Client: My target is an acyl-CoA synthetase from Actinomycetota: MHPGRHGGGSHQPGHPPLLRGDRAAARRGIGRALPGVEVRLAEDGEVLVRGGNVSPGYFRDPERTAETIDPDGWLQTGDIGTLDEDGYLTIIDRKKELLITAGGKNVSPANLEGLLKQHPLIGQACVVGDRRPYVAALIVLDAEVAPTWAQHNGLRFSSLADFSREPRVHAEIQQAVDDVNQRVSQVERVKRFVILPDEWTLDGEELTPTLKLKRRVIYQKYGEEIDRLYAPAGG

The starting nanobody is: QLQLVESGGGLVQAGGSMRLSCAASRNIIMYELGWHRQAPGKQRELVAKIKSDFPVYADSVKGRFTISRDNTKNTVYLQMNSLKVEDTAVYYCAARSFVTNEEYWGQGTQVTVSS

Structure prediction before any mutation:
């Protein structure tokens, strides 16, 4: 008897259907949401919450998960759950922050981004490739390092945007990517990258207050740049 | 959890030199490292930072201070030469993880430059 899997596939538009099977073996969830707190399920079954204060007893790590709020204000908890018709929430699984390529392989974007950022010129990196044929990267130059690096290499520095288009900078970032690719598996290799002309700061929209990437925001904002990384070569 | 411990501060006469050390509780290869300072009644300011082997300095210390790191000892240094009274401050070691972007701070060490 399979008691704990509501809608199995997290693809329940509207209200989820009633759980069938052995209710005696089923575990009830955490309870009803507090007043002023909205709870719903994403298409994949991830528990989303929105609203005022979220008490610690509701979520395994509510303070850490506040860093993953989507643009519409929904907190992505990292938990997979079900809701019954009375609004009772049951947690059934965890969701990890991994990319899954079109070939079905798991890739850790944070690990790759960390490796890339070892290069002085790389201030931020956002690895992309979920459901794509290969891994690629968005590169943001380090605004504090770039002027000094330019001077040491006999290059002009007028703006980060101009510097991002400098061919010698591109060659340098290509070497950094090649070095990282020697240290990772074939499926983790960064096949393409683009150096963005922007700076990502705490005043902008790309970073949380704790300096973590807001991946959904970045994917939306740079959708065209990302699509170009997967375009046929001549494009 | 990365822990940082500063040492080497104290009293020095203007024009003198002093070397600060910052010991880390684990490997520092995946971190950007730096020194900040806070003078009485002033805001904390960046003094120097080092990303891999590439240093960046505040204008006020450029040419007088040198940041370096020793990855085998998990230690960051700040060599301070030609010290001025206005360099008097509490100096803090700081690190930022390349992977998590979390920041870690030491407790600070006092540097006092007397005229």
């Amino acid at each position: 008897m399979h008691p704990g899997r509501h809608g199995g596939g997290s693809h329940q538009p509207g209200h989820p259907p009633l759980l069938r099977g052995d209710r005696a073996a089923a575990r009830r969830g955490i309870g009803r949401a507090l007043p002023g707190v909205e709870v719903r399920l994403a298409e994949d079954g991830e528990v989303l919450v929105r609203g005022g204060n979220v008490s610690p007893g509701y979520f395994r790590d509510p303070e850490r998960t506040a860093e993953t709020i989507d643009p519409d204000g929904w907190l992505q908890t990292g938990d997979i759950g079900t809701l019954d018709e009375d609004g009772y929430l049951t947690i059934i699984d965890r969701k990890k922050e991994l990319l899954i390529t079109a070939g079905g392989k798991n890739v850790s974007p944070a690990n790759l981004e960390g490796l890339l950022k070892q290069h002085p010129l790389i201030g931020q990196a956002c690895v992309v490739g979920d459901r794509r044929p290969y891994v690629a990267a968005l590169i943001v130059l380090d605004a504090e390092v770039a002027p000094t690096w330019a001077q040491h290499n006999g290059l002009r520095f007028s703006s980060l945007a101009d510097f991002s288009r400098e061919p010698r900078v591109h060659a340098e970032i290509q070497q950094a990517v090649d070095d990282v690719n020697q240290r990772v598996s074939q499926v983790e290799r960064v096949k393409r990258f683009v150096i963005l002309p922007d700076e990502w700061t705490l005043d902008g929209e790309e970073l949380t207050p704790t300096l973590k990437l807001k991946r959904r925001v970045i994917y939306q904002k740079y959708g065209e740049e990302i699509d170009r990384l997967y375009a046929p070569a001549g494009g | 959890q990365l822990q940082l411990v500063e040492s080497g501060g104290g009293l020095v006469q203007a024009g003198g030199s002093m070397r600060l050390s910052c010991a880390a509780s684990r490997n520092i290869i995946m971190y950007e490292l730096g020194w900040h300072r806070q003078a009485p009644g002033k805001q904390r300011e960046l003094v120097a930072k080092i990303k891999s082997d590439f240093p960046v300095y505040a204008d006020s210390v450029k040419g007088r201070f040198t940041i370096s790191r020793d990855n085998t000892k998990n230690t960051v240094y700040l060599q301070m030469n030609s010290l001025k009274v206005e360099d008097t401050a509490v100096y803090y070691c700081a690190a930022r993880s390349f992977v998590t972007n979390e920041e870690y701070w030491g407790q600070g060490t006092q540097v006092t430059v007397s005229s």

How does it sit?

Consultant: With each chain numbered sequentially, CDR2 sets F54 against target P120, V145, T148, W149 and H152, while K49 and K51 pair with target E144 and D142. M30 in CDR1 and F98 in CDR3 cover the target helix around G114 and Q118. All structures and binding effects here are computed predictions, not experimental measurements.

Client: Do F98→L and E103→D together weaken or strengthen the grip?

Consultant: They greatly strengthen the predicted grip, making this the reference, our running best. Leucine keeps phenylalanine's contacts with target G114, K117 and Q118; position 103 has no steady partner either way. Binder K51 trades its salt bridge for contacts with target K117 and Q118. A smaller side chain may let the binder settle differently, but neither mutation is isolated.

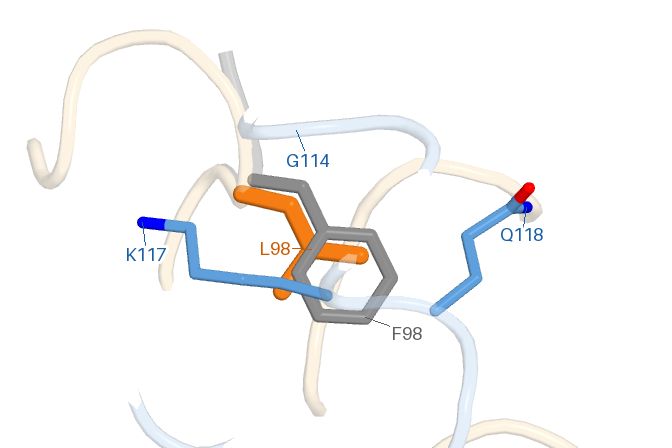
F98→L beside target G114, K117 and Q118, with the old side chain gray, the new orange and the target blue. Here and below, any dashes link polar atoms that lie close in one sampled model; the text follows the consensus of the predictions, so the two can differ.

Client: How would V99→P change the interaction?

Consultant: It would strengthen it in the model, and is carried forward. The binder adopts a different pose, with this CDR3 residue leaving target A110 for L19 and G114. Those contacts alone don't explain the gain.

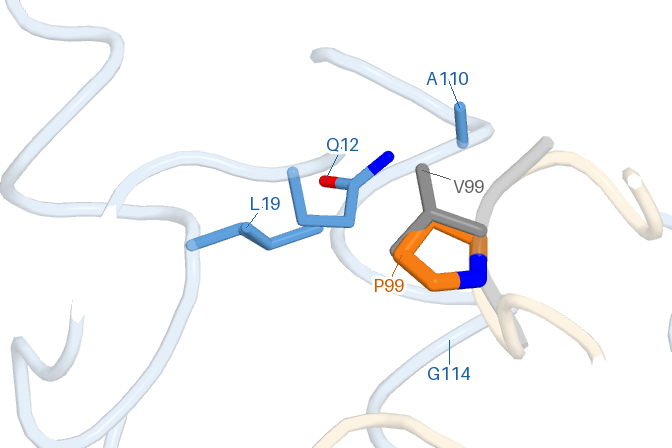
V99→P with target L19, A110 and G114.

Client: What's the binding verdict on K49→H?

Consultant: Unfavorable: much weaker predicted binding. Lysine bridges target D142 and E144 in the reference, whereas histidine hydrogen-bonds to the backbone of target M1. Shorter and mostly neutral, it probably cannot satisfy the acidic pair, although binder K51 regains its bridge.

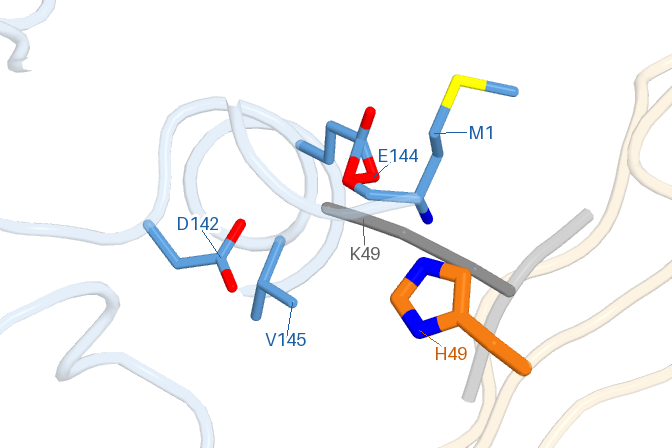
K49→H with target M1, D142 and E144.

Client: Would Y31→F with L98→F be worth keeping?

Consultant: No, predicted binding declines. Position 31 in CDR1 makes no steady contact either way, and 98 keeps its partners. Binder K51 returns from target K117 to D142, and binder I29 loses a backbone hydrogen bond to target Q118. Alongside the first round, this suggests leucine suits 98 better, without proving it.

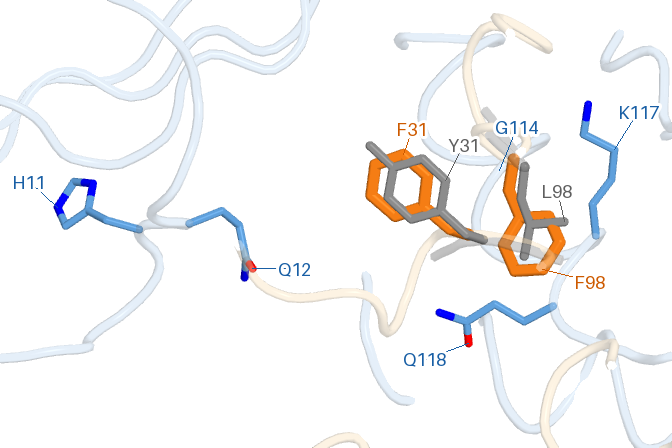
Y31→F and L98→F with target G114, K117 and Q118.

Client: Should I prioritize R26→D with F54→L?

Consultant: No, expected binding falls. Position 26 in CDR1 has no steady partner before or after. Leucine retains target P120, V145 and W149 but loses T148 and H152, and binder S52 loses its hydrogen bond to target Q118. This broad patch may need the ring's reach, though either mutation could contribute.

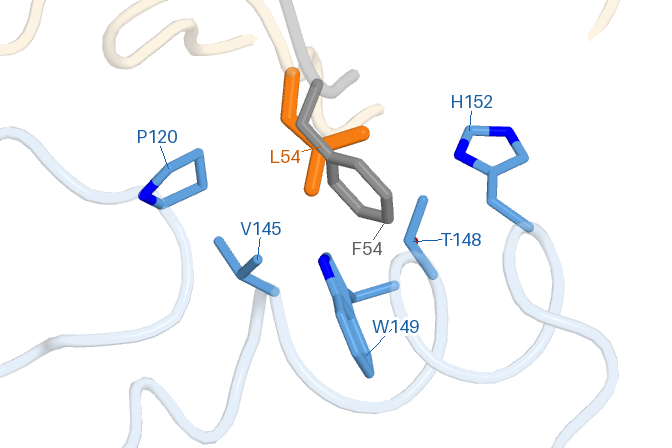
F54→L with target P120, V145, T148, W149 and H152.

Client: Does S97→D weaken or strengthen the grip?

Consultant: It strengthens the modelled grip and joins the reference. The pose shifts, but neither residue at this CDR3 position touches the target consistently, so the contacts leave the gain unexplained.

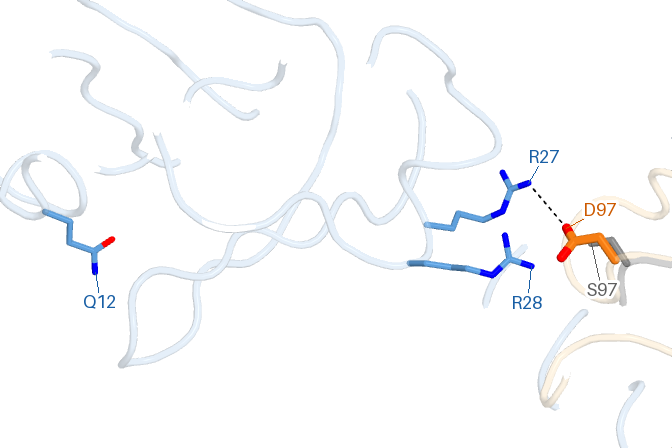
S97→D with target Q12, R27 and R28.

Client: How would R26→F with F54→P change the interaction?

Consultant: They are predicted to weaken it sharply, and no reliable pose emerges. R26 has no steady contact to lose, while F54 covers the patch around target W149. Proline removes that ring and constrains the backbone, a plausible cause that this pair cannot isolate.

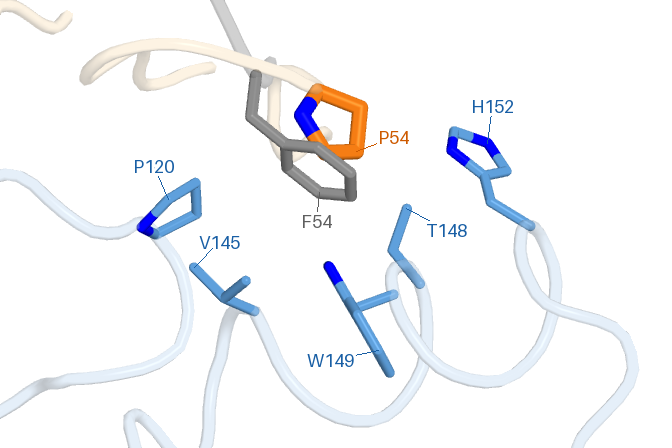
F54→P, overlaid on the earlier pose, with target P120, V145 and W149.

Client: What's the verdict on I29→V?

Consultant: Indifferent: no real predicted change, so the reference stays. This CDR1 residue goes from grazing target Q118 to hydrogen-bonding with it through the binder's backbone, which needs no particular side chain.

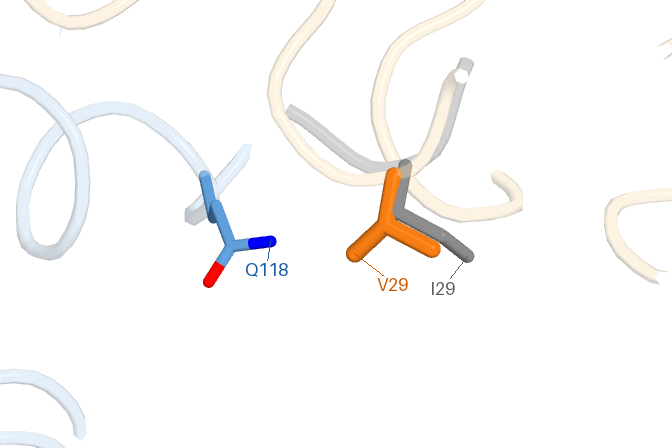
I29→V with target Q118.

Client: Would M30→Y be worth keeping?

Consultant: No, computed binding declines. Methionine lies against target G114, L115 and Q118, while tyrosine only brushes Q118. A flexible chain probably follows this helix better than a rigid ring.

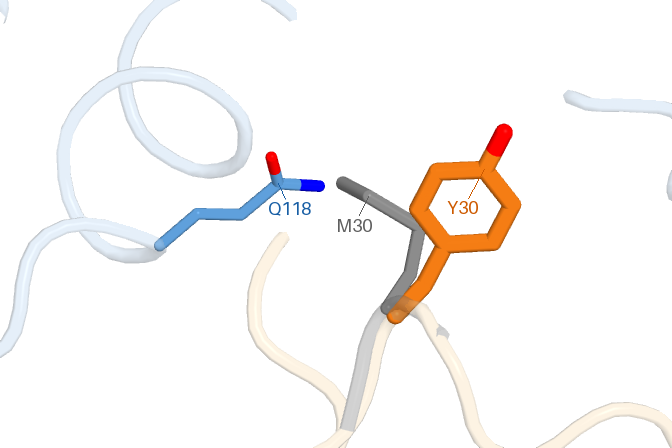
M30→Y with target Q118.

Client: Should I prioritize N27→W?

Consultant: No, predicted binding falls. Neither residue at this CDR1 position holds a steady target contact, so the cause is unclear.

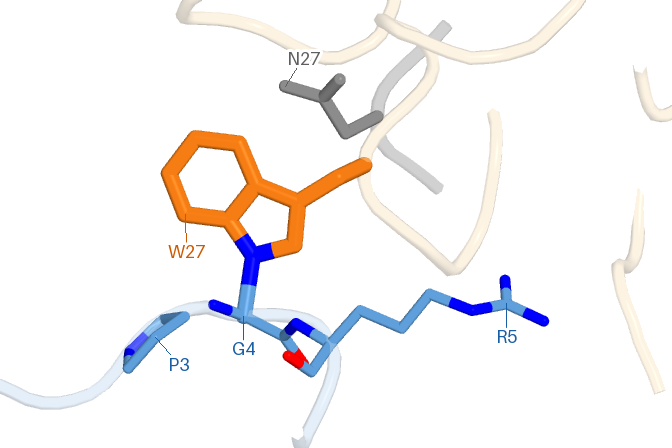
N27→W with target P3, G4 and R5.

Client: Do V56→I and P99→A weaken or strengthen the grip?

Consultant: Neither, the predicted grip is essentially unchanged and the reference stands. Isoleucine, like valine, rests on target V145, while alanine only skims target A110 and G114, proline's current partners. Binder K49 loses its bridge to target D142 and its packing against E144, but binder E32 also leaves that repelling aspartate, so the effects may offset.

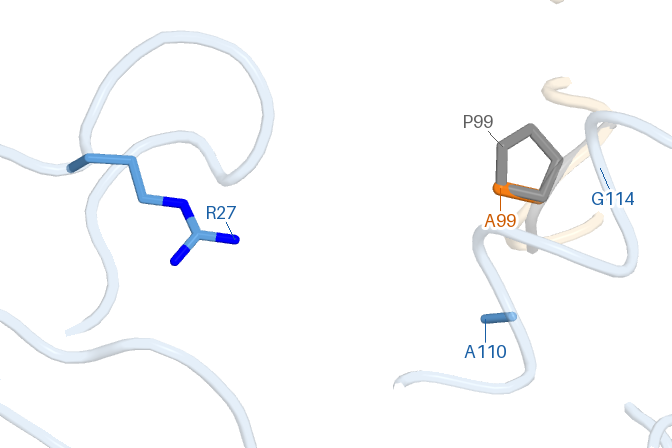
P99→A with target A110 and G114.

Client: How would K51→N change the interaction?

Consultant: It would weaken it greatly in the model, leaving no trustworthy pose. Lysine lies along target K117, Q118 and P120 and hydrogen-bonds to the target backbone at K117 and I122. Asparagine is probably too short to do both.

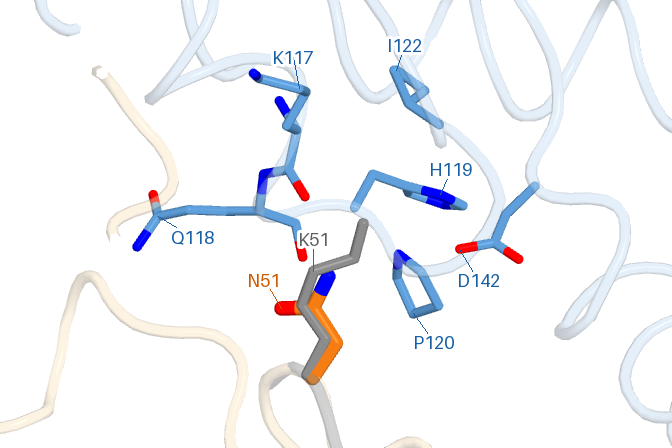
K51→N, overlaid on the earlier pose, with target K117, Q118, P120 and I122.

Client: What's the verdict on P99→Y?

Consultant: Indifferent: predicted binding holds level, so proline stays. Tyrosine keeps target G114 and exchanges A110 for T82, I92 and N111. Binder R26 and T100 also gain partners, a reminder that extra contacts need not help.

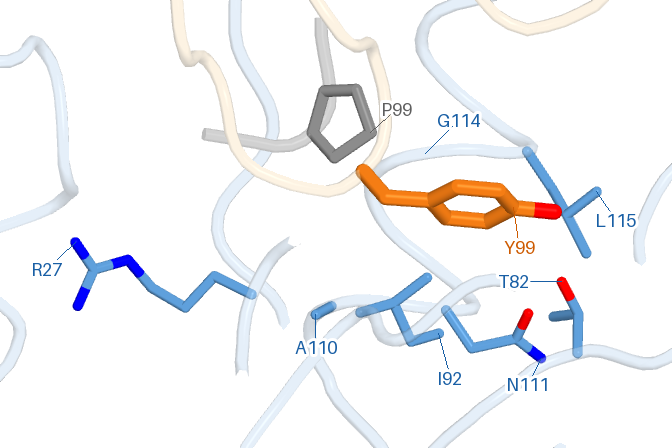
P99→Y with target T82, I92, N111 and G114.

Client: Would R26→H be worth keeping?

Consultant: Not especially; expected binding barely changes. The pose shifts, but neither side chain engages the target steadily.

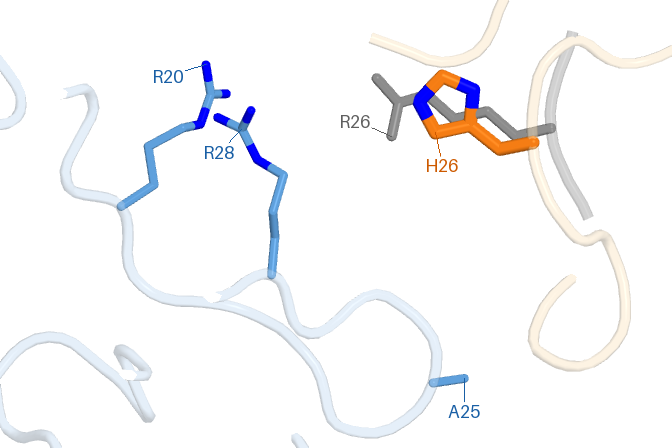
R26→H with target R20, A25 and R28.

Client: Should I prioritize R26→Q with N101→D?

Consultant: No particular reason; predicted binding is about the same. Position 26 remains unengaged. In CDR3, N101 hydrogen-bonds to target K117, Q124 and the L211 backbone. Aspartate instead forms a salt bridge with target K117 and touches K212, which binder E102 now bridges. Charge pairing may compensate for the lost hydrogen bonds.

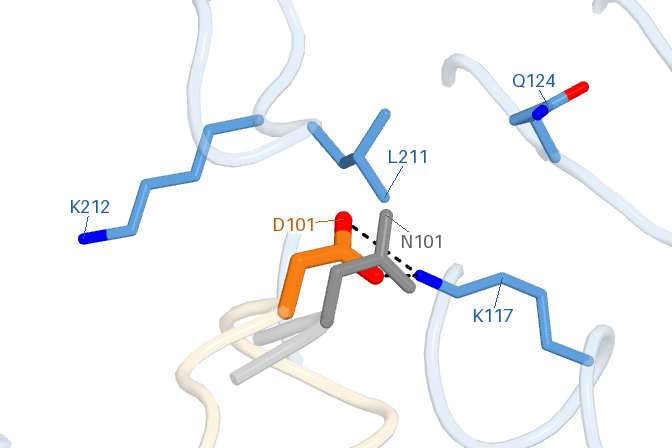
N101→D with target K117, Q124, L211 and K212.

Client: Which design comes out best?

Consultant: The one carrying S97→D, F98→L, V99→P and E103→D, predicted to bind far better than the start, with a confidently modelled interface: QLQLVESGGGLVQAGGSMRLSCAASRNIIMYELGWHRQAPGKQRELVAKIKSDFPVYADSVKGRFTISRDNTKNTVYLQMNSLKVEDTAVYYCAARDLPTNEDYWGQGTQVTVSS

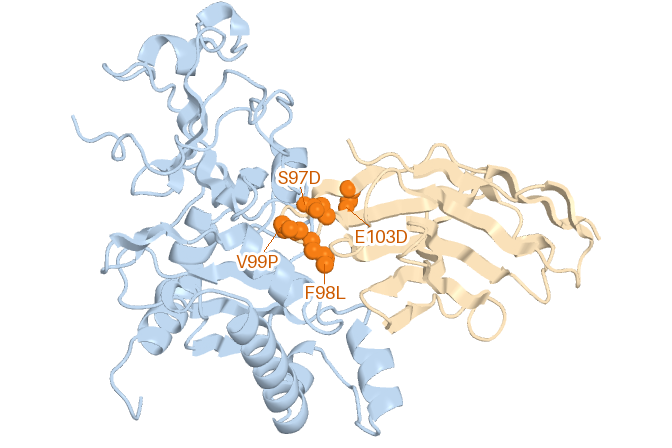
The final complex, with the target pale blue, the binder pale orange and the mutated side chains as orange spheres.

Client: What does this target want from a binder?

Consultant: In CDR2, the predictions favor lysine at 49 for target D142 and E144, lysine at 51 to reach the target backbone, and probably an aromatic ring at 54 for the patch around target W149. Along the target's G114 to Q118 helix, they favor flexible methionine at 30 and apparently leucine at 98. Aspartate beats serine at 97, and proline beats valine at 99, though variants with alanine or tyrosine there do about as well. Position 101 accommodates asparagine or aspartate facing target K117. The predictions argue against shorter, neutral replacements for either lysine, shrinking 54, and bulky aromatics at 27 or 30.